The starting design was an antibody Fv directed at a DUF86 domain-containing protein from Rhizobiaceae. Residues are numbered sequentially along each chain, not by an antibody numbering scheme.

Target sequence: MNDTSLVEHLLLMQEMAHDAEEFCADFDDAQFLADRKTQQACILNLLIMGECSARILKEQPAFADVFPHIPYRDMKGMRNHIAHGFSTLNLETIWATLDQFLPNVISILPAAIEAAIRYENDL

Starting design: VH: QVQLEQSGAEVKKPGSSVKVSCKASGPYFTRFNISWVRQAPGQGLEWMGRIDPGNGETNYAQKFQGRVTFTADKSTATSYMELRSLKSEDTAVYYCARGIPYYYGEALTVWGLGTTVTVSS VL: DIVMTQSPLSLPVIPGEPASISCRSSQSLLGRRGINLLDWYLQKPGQSPQLLIYLASIRASGVPDRFSGSGSGTDFTLTISRVEAEDVGVYYCLQNLPDSPYTFGGGTKLEIK

Predicted complex (target, then binder):
């Protein structure tokens, strides 16, 4: 079994974030709320991003301490909310996450990935 | 700690070719593009193109199309830039740089130390 | 190709004073969700270039807070709030739109008076 490295978690997080942004590119909130396929695809990607964050907190807490710009606990909380409360998901909150939170994560991920590569090399 | 290790300086005659290597440290060679950038003496930076080491796809700046070839060897984690039909104006320092993706662009986050290529008769 | 124009070409500064460097592109670098595909690099004397700012305004890892980037579309500015001796070198902007060859600005040489 291959263990997923710190850098691979961040790369998967980036791929999921980029795909979710692509899926709802050029949508407004009304279009998102009307498109079940796009909703489900984006929710899955947010869930995976949250799982990547939870794995980093569990397996690499020292890195999470030295690179705190990623909101690891918020993303882990997002994963927990989706996984345990999916029947009560507020789709307007999901849209706000995609519209406002996701771009911030995407913007910081290059710095996080390079920091993680350096961190692994220094071990 | 050198993340991209480039081959040594080259002195070449006009009309010949040069092949510069760029060896990546660590296991992520195929995950990021490698760009090649040159700098003639006293001049600015000039992007030559990039290669995706994972699938071998290349993009060349139009100025170099037909004269340059980028290759990548996954087994050695090494990228190569070959520039053919050298002229004196190809005298420059040649850098490789690792691109970290962001959105549909990339940032050149790690640079090699450069390889000086001198073309003289 | 997208033309990147930097000004000034040379910028002598007294240590402790601010500095500003301008970069202008021949076409908009604005992408989706307000994202600008413009990066800044510093090449210190005798060294390889190093990334300072990406996405117009995001500092690369390890870059001090005195460096900041701003601007949108075609006009961009790199600002150093208090220049230090270690900041000397040549500053380059780079556009990296995916459908065009990447192009650097011509460079701005920052030097201490």
């Amino acid at each position: 079994m291959n263990d997923t490295s710190l850098v691979e978690h961040l790369l998967l997080m980036q791929e999921m974030a980029h795909d979710a942004e692509e899926f709802c590119a050029d949508f407004d909130d009304a279009q998102f709320l009307a498109d079940r396929k796009t909703q489900q695809a984006c929710i899955l990607n947010l869930l995976i991003m949250g799982e990547c964050s939870a794995r980093i907190l569990k397996e690499q807490p020292a890195f999470a301490d030295v690179f705190p710009h990623i909101p690891y606990r918020d993303m882990k909380g997002m994963r927990n909310h989706i996984a345990h409360g999916f029947s009560t998901l507020n789709l307007e909150t999901i849209w706000a996450t995609l519209d406002q939170f996701l771009p911030n994560v995407i913007s910081i991920l290059p710095a996080a990935i390079e920091a993680a590569i350096r961190y692994e090399n220094d071990l | 700690q050198v993340q991209l290790e480039q081959s040594g300086a080259e002195v070449k005659k006009p009309g010949s070719s040069v092949k510069v290597s760029c060896k990546a440290s660590g296991p992520y060679f195929t995950r990021f593009n490698i760009s090649w950038v040159r700098q003639a003496p006293g001049q600015g930076l000039e992007w030559m193109g990039r290669i995706d080491p994972g699938n071998g796809e290349t993009n060349y700046a139009q100025k170099f199309q037909g004269r340059v070839t980028f290759t990548a060897d996954k087994s050695t984690a090494t990228s190569y830039m070959e520039l053919r039909s050298l002229k004196s104006e190809d005298t420059a320092v040649y850098y490789c740089a690792r691109g970290i993706p962001y959105y549909y662009g990339e940032a050149l986050t790690v640079w090699g130390l450069g390889t000086t290529v001198t073309v003289s008769s | 190709d997208i033309v990147m124009t930097q000004s000034p070409l040379s910028l002598p500064v007294i240590p402790g004073e601010p500095a500003s460097i301008s970069c202008r592109s021949s076409q908009s670098l604005l992408g989706r969700r307000g994202i600008n595909l413009l990066d800044w690099y510093l090449q210190k004397p005798g060294q390889s270039p190093q990334l300072l700012i990406y996405l117009a305004s995001i500092r690369a890892s390890g870059v001090p807070d005195r460096f900041s980037g701003s601007g949108s579309g075609t006009d961009f500015t790199l600002t150093i709030s208090r220049v230090e001796a270690e900041d000397v070198g040549v500053y380059y902007c780079l556009q990296n739109l995916p459908d065009s060859p990447y192009t650097f600005g011509g460079g701005t040489k920052l030097e201490i008076k």

The Fv lay across a largely helical surface. In CDR-H1, heavy-chain Y28, R31 and F32 covered a target patch that included V7, E8, L11, I113 and I117. CDR-H3 ran past target Q14, E21, I106, P110 and E114. Light-chain R32 and R33 met the acidic target residues E21, E22 and D99, while light-chain Y54, L55 and I58 gathered around target S107.

All structures were predicted, and every binding outcome was computed from their interfaces rather than measured. Each variant was built from, and compared with, the best design so far.

## Variant 1

Heavy-chain P101L with light-chain I58T was predicted to bind more tightly, and both mutations were kept. Heavy-chain residue 101, in CDR-H3, retained its backbone hydrogen bond to target Q14, while the smaller light-chain T58 in CDR-L2 drew away from target S107. Light-chain R33 gained a hydrogen bond to the target C24 backbone, and heavy-chain Y28 lost its packing against target E120. Removing proline may have relaxed the loop, but the contacts offered no clear explanation.

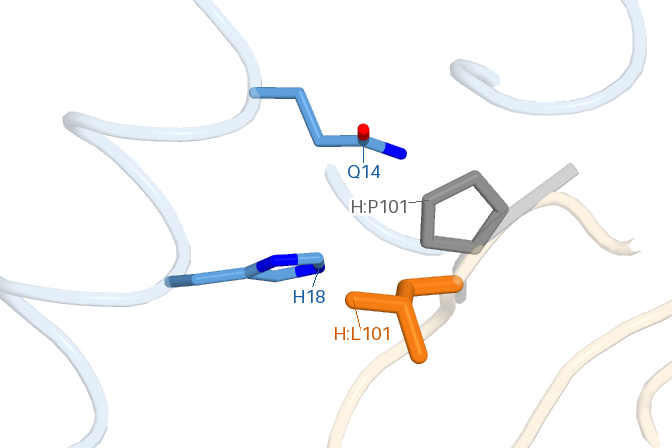
Heavy-chain P101L is shown near target Q14 and H18, with the old side chain in gray, the new one in orange and target residues in blue. Here and below, any dashes link polar atoms that lie close in one sampled model; the text goes by what most predictions agree on, which may be fewer bonds.

## Variant 2

Heavy-chain L101I + Y104E with light-chain G31L ranked higher and became the best design so far. Heavy-chain I101 preserved the backbone bond to target Q14, and neither of the other positions touched the target consistently, before or after. Heavy-chain Y28 regained its packing against target E120, but several light-chain contacts lapsed, including the salt bridge from R32 to target E22. Any benefit was probably indirect, perhaps through loop shape.

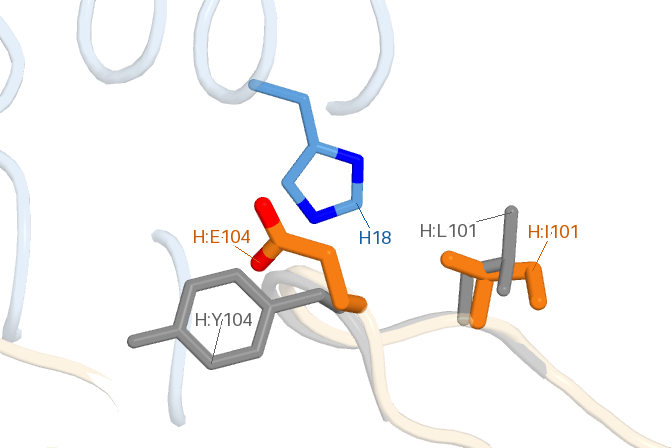
Heavy-chain L101I and Y104E are shown with target H18.

## Variant 3

Heavy-chain V110N with light-chain I35H was predicted to bind far more weakly and was discarded. Both hydrophobic residues had only grazed the target. Heavy-chain N110 added a hydrogen bond to target E114, and light-chain H35 remained at the fringe, near target E21 and P103. The contacts did not explain the drop, although polar replacements might have supported CDR-H3 and CDR-L1 less well.

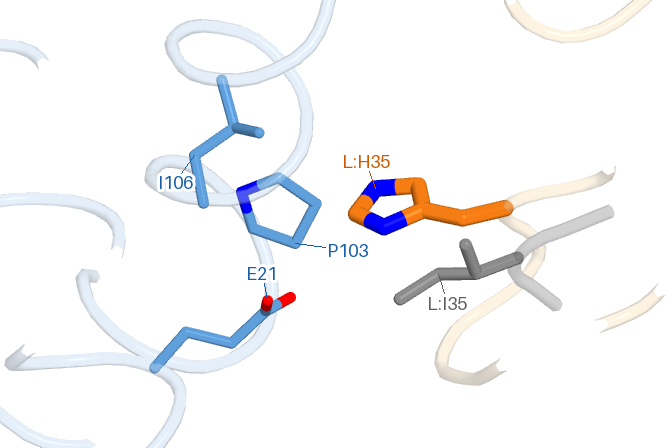
Light-chain I35H is shown beside target E21, P103 and I106.

## Variant 4

Heavy-chain F32W + I101N ranked much lower and was not kept. Heavy-chain W32 covered the same hydrophobic target residues as phenylalanine (L11, I113 and I117), and N101 held the backbone bond to target Q14. Nearby, however, heavy-chain R31 lost its salt bridge to target E8, and heavy-chain Y28 lost its hydrogen bond to target S5 and its packing against E120. The larger indole may have displaced CDR-H1, though its effect was not isolated.

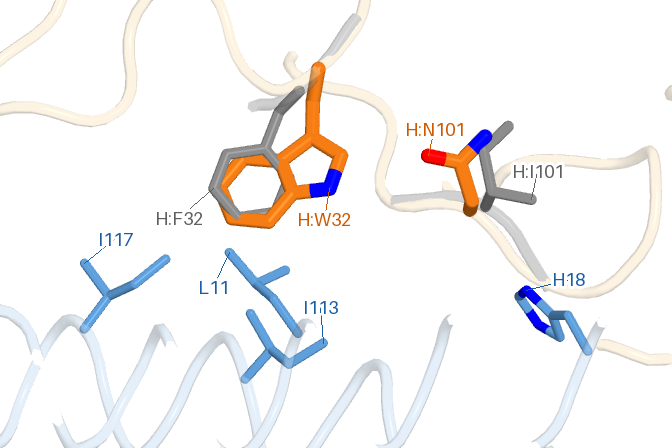
Heavy-chain F32W and I101N are shown with target L11, H18, I113 and I117.

## Variant 5

Heavy-chain Y28R + R98N was predicted to diminish binding sharply and was dropped. Heavy-chain Y28 had rested against target V7, E8 and E120 and hydrogen-bonded to S5 and E120. Heavy-chain R98, at the base of CDR-H3, had formed a salt bridge with target E114. The variant could not be placed reliably, so its contacts were unknown; losing an aromatic surface and a charge pair together was a plausible cause.

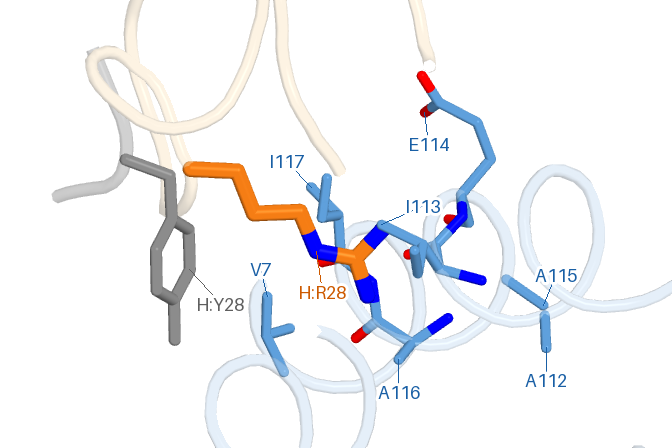
Heavy-chain Y28R is laid onto the earlier design's pose, near target V7, I113, E114 and I117.

## Variant 6

Heavy-chain R31F with light-chain R32S also ranked far lower and was set aside. These arginines had paired with target E8 and E21, respectively, and the heavy-chain one had also leaned on target L11. Neither replacement could supply a positive charge to these acidic sites. That may have mattered, but the modelled complex was too uncertain to reveal new contacts.

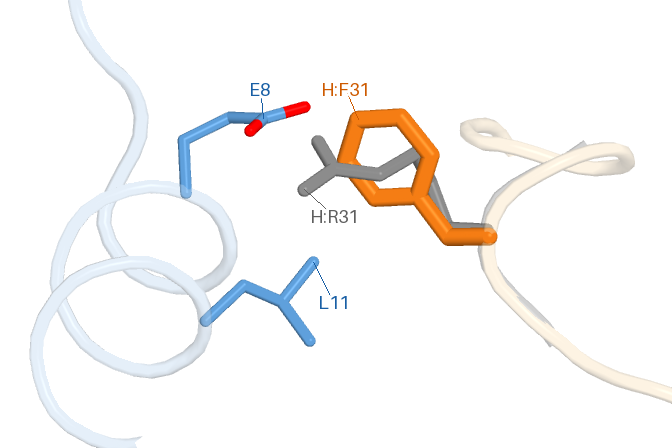
Heavy-chain R31F is overlaid on the earlier design's pose, beside target E8 and L11.

## Variant 7

Heavy-chain Y102H with light-chain R32K + Y54R was predicted to bind much more weakly and was not retained. Light-chain Y54, a framework residue, had hydrogen-bonded to the backbone of target S107 and A111 while lying against S107 and P110. Arginine kept only the S107 bond and P110 packing, and neighbouring light-chain L55 lost its packing on target S107. Light-chain K32 paired with target D26 instead of E21. Heavy-chain H102 sat closer against target P110, apparently without offsetting these changes.

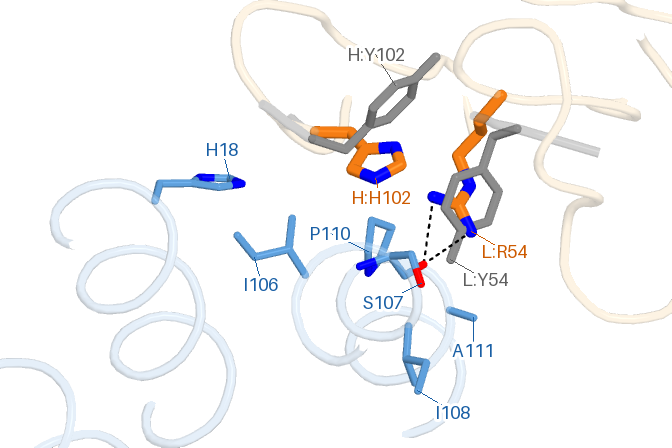
Light-chain Y54R and heavy-chain Y102H are shown with target H18, S107, P110 and A111.

## Variant 8

Heavy-chain R31K with light-chain Y54N ranked lower, leaving the best design so far unchanged. Lysine still touched target L11 but did not form the E8 salt bridge, suggesting that positive charge alone could not replace arginine's reach and geometry. Light-chain N54 kept the bond to the target S107 backbone but lost the A111 bond and the ring's packing. Heavy-chain E104 also approached target E22, bringing like charges together.

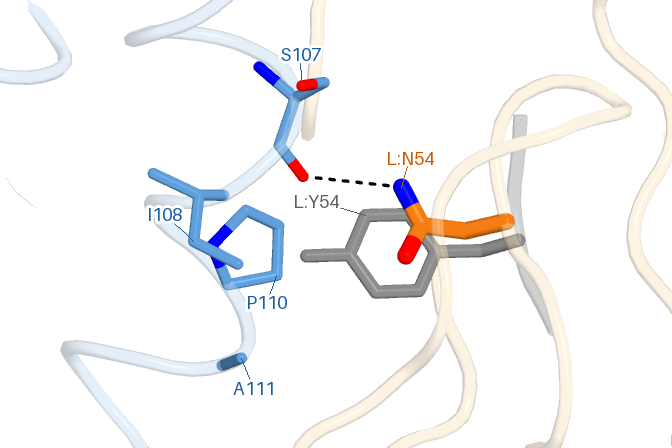
Light-chain Y54N is shown with target S107, I108, P110 and A111.

## Variant 9

Predicted binding fell steeply with heavy-chain Y103H and light-chain Y54A, and neither was kept. Heavy-chain H103 preserved the backbone bond to target H18 and the contact with I106, and hydrogen-bonded to E21 where tyrosine had lain against it. Light-chain A54 no longer engaged the target, and light-chain R32 lost its salt bridge to target E21. The new hydrogen bond seemed a poor exchange for these losses.

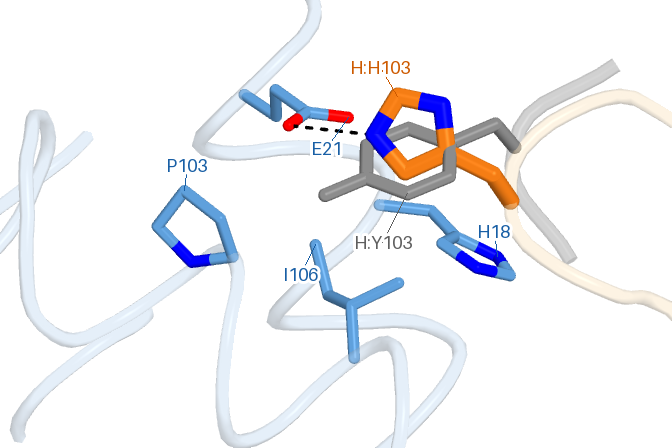
Heavy-chain Y103H is shown among target H18, E21, P103 and I106.

## Variant 10

Light-chain Y54Q + S61F was predicted to diminish binding and was discarded. Light-chain Q54 still touched target P110 but made neither of tyrosine's hydrogen bonds. In CDR-L2, light-chain F61 exchanged serine's contact with target A111 for packing against F67, A115 and R118. This broader contact apparently did not make up for the lost tyrosine.

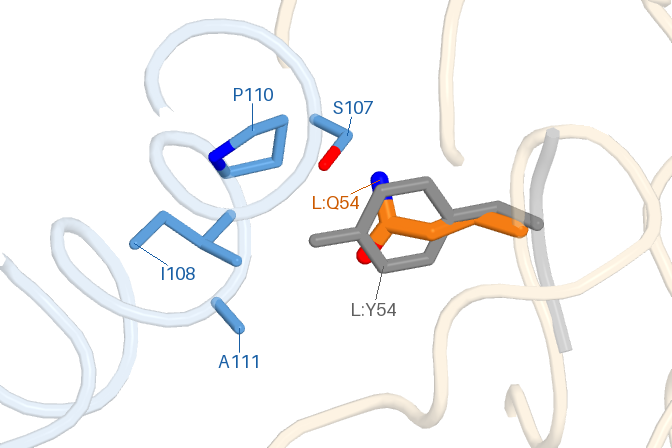
Light-chain Y54Q is shown with target S107, I108, P110 and A111.

## Variant 11

Heavy-chain I100T + V110K ranked lower and was not carried forward. Heavy-chain I100 had nestled against target P110, I113 and E114, whereas the smaller, more polar threonine reached only P110. Heavy-chain K110 merely brushed target E114, forming no salt bridge. Poorer filling of this partly hydrophobic site was a likely contributor.

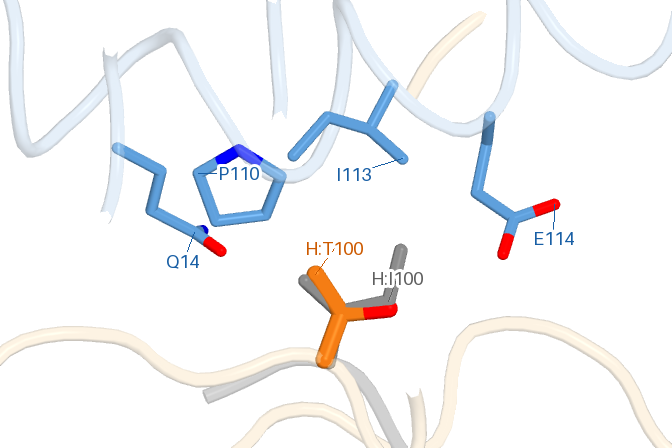
Heavy-chain I100T is shown with target Q14, P110, I113 and E114.

## Variant 12

Heavy-chain R31Y + E104K with light-chain N96T was predicted to bind more weakly and was dropped. Heavy-chain Y31 stayed against target L11 but reduced the E8 salt bridge to a hydrogen bond. Heavy-chain K104 gained a salt bridge to target E22, and light-chain residue 96, in CDR-L3, remained out of contact. The result suggested that the new charge pair was worth less than the old one, although they were not tested separately.

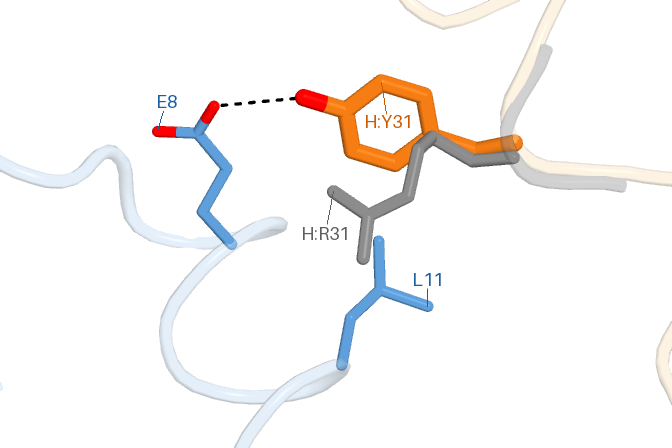
Heavy-chain R31Y is shown beside target E8 and L11.

## Variant 13

Heavy-chain R31Y + N33D + Y102T ranked far lower and was not kept. Heavy-chain N33 had made no lasting target contact and Y102 only marginal ones, while R31 had supplied the salt bridge to target E8. No dependable arrangement of the complex emerged. Because R31Y had been less damaging in variant 12, the added negative charge, the lost ring or the absence of that variant's other mutations probably contributed.

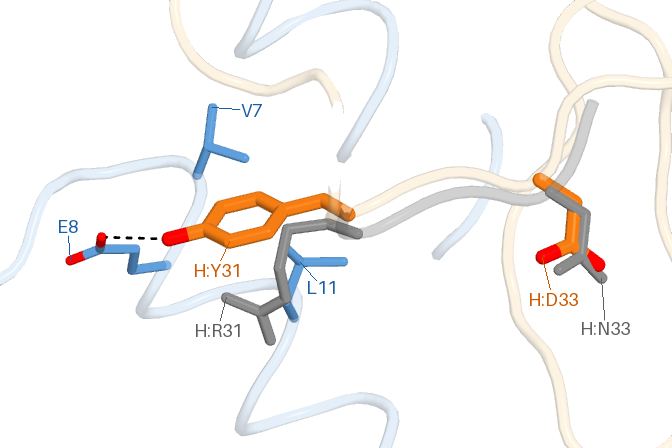
Heavy-chain R31Y and N33D are shown with target V7, E8 and L11.

## Variant 14

Light-chain S61N + N96V was predicted to boost binding, and this variant became the best design so far. Light-chain N61 kept serine's contact with target A111 and added a hydrogen bond to its backbone, plausibly because the amide reached farther. Light-chain V96, like the asparagine before it, stayed clear of the target. The new bond was the most visible explanation, but an indirect effect of V96 remained possible.

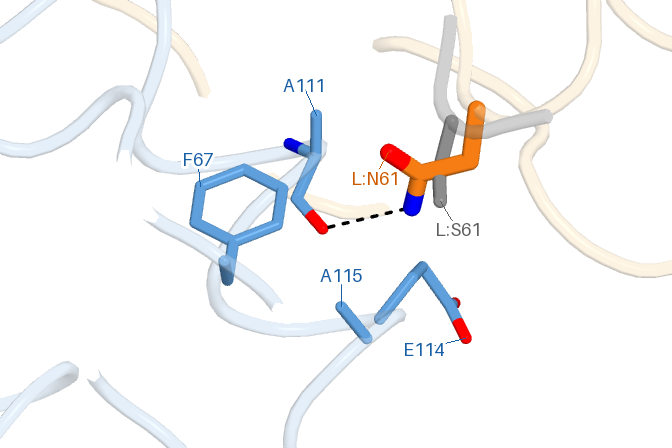
Light-chain S61N is shown with target F67, A111, E114 and A115.

## Variant 15

Heavy-chain I101L with light-chain T58K ranked about the same and was not adopted. The backbone bond from heavy-chain residue 101 to target Q14 persisted. Light-chain K58 lay against target S107 and I108, where threonine had made little contact, but light-chain Y54 lost its bond to the target A111 backbone. These changes may have cancelled, or each may have mattered little.

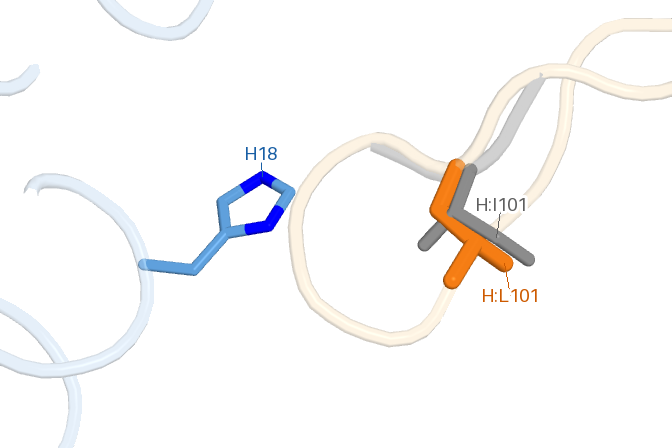
Heavy-chain I101L is shown near target H18.

## Variant 16

Heavy-chain Y103G with light-chain Y54W was predicted to bind far more weakly and was discarded. Heavy-chain G103 lost the packing against target E21 and the backbone bond to H18, and only skimmed I106. Light-chain W54 touched target P110 and A111 and kept the bond to the S107 backbone, but not that to A111. Glycine probably left a gap and loosened CDR-H3, while the larger ring reproduced tyrosine's role only in part.

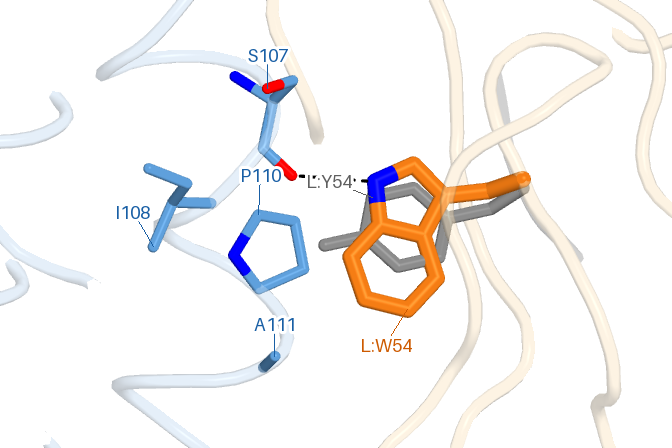
Light-chain Y54W is shown with target S107, I108, P110 and A111.

## Variant 17

Heavy-chain Y28Q with light-chain Y54F + N61W ranked lower and was not kept. Heavy-chain Q28 retained contact with target S5 and V7 but not E8 or E120. Lacking a hydroxyl, light-chain F54 lost both hydrogen bonds and lay only against target P110. Light-chain W61 spread over target F67, H69 and A111 but gave up the A111 backbone bond. The added aromatic surface apparently could not replace the lost interactions.

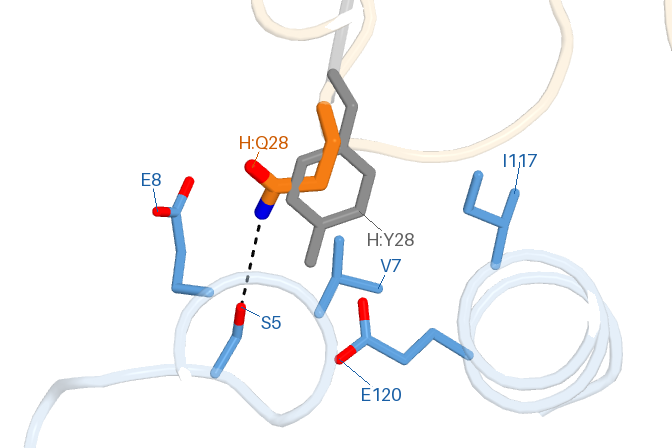
Heavy-chain Y28Q is shown with target S5, V7, E8, I117 and E120.

## Final design and target preferences

Variant 14 was the best design overall, ranking far higher than the start with a confidently predicted interface. It carried heavy-chain P101I + Y104E and light-chain G31L + I58T + S61N + N96V.

Final design: VH: QVQLEQSGAEVKKPGSSVKVSCKASGPYFTRFNISWVRQAPGQGLEWMGRIDPGNGETNYAQKFQGRVTFTADKSTATSYMELRSLKSEDTAVYYCARGIIYYEGEALTVWGLGTTVTVSS VL: DIVMTQSPLSLPVIPGEPASISCRSSQSLLLRRGINLLDWYLQKPGQSPQLLIYLASTRANGVPDRFSGSGSGTDFTLTISRVEAEDVGVYYCLQVLPDSPYTFGGGTKLEIK

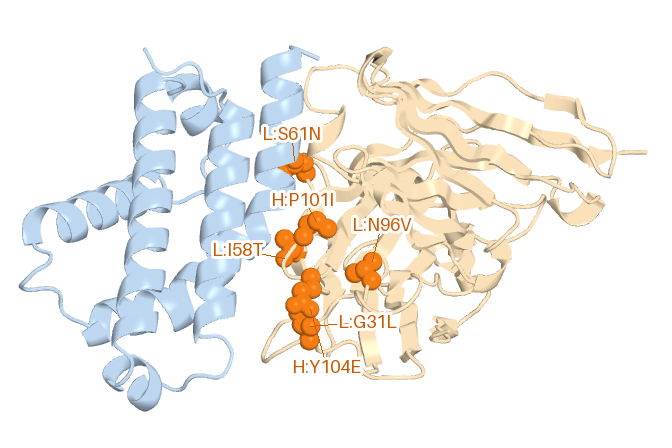
The whole final complex is shown with the target in pale blue, the binder in pale orange and side chains that differ from the start as orange spheres.

Because mutations were always combined, preferences at single positions remained inferences. In the heavy chain, the predictions favored Y28 across target S5, V7, E8 and E120, and arginines at 31 and 98 opposite target E8 and E114. They favored closely fitting hydrophobic groups, with heavy-chain F32 on target L11, I113 and I117, heavy-chain I100 on target P110 and I113, and heavy-chain Y103 against target E21 and I106. Heavy-chain position 101 bonded to target Q14 through its backbone and appeared to accept leucine or isoleucine.

In the light chain, the predictions favored keeping R32 and R33 opposite target E21 and D99. They also favored tyrosine at light-chain 54, combining ring packing with hydrogen bonds to the target S107 and A111 backbone; every variant that replaced it ranked lower. Asparagine at light-chain 61 offered a further bond to target A111.

The predictions argued against removing the salt-bridging arginines, shrinking the central hydrophobic residues, enlarging heavy-chain F32, or making heavy-chain V110 and light-chain I35 polar. Although heavy-chain E104 ended near the like-charged target E22, the variant that reversed its charge also replaced heavy-chain R31 and ranked lower. New peripheral contacts were thus favored only when the established salt bridges and aromatic contacts were preserved.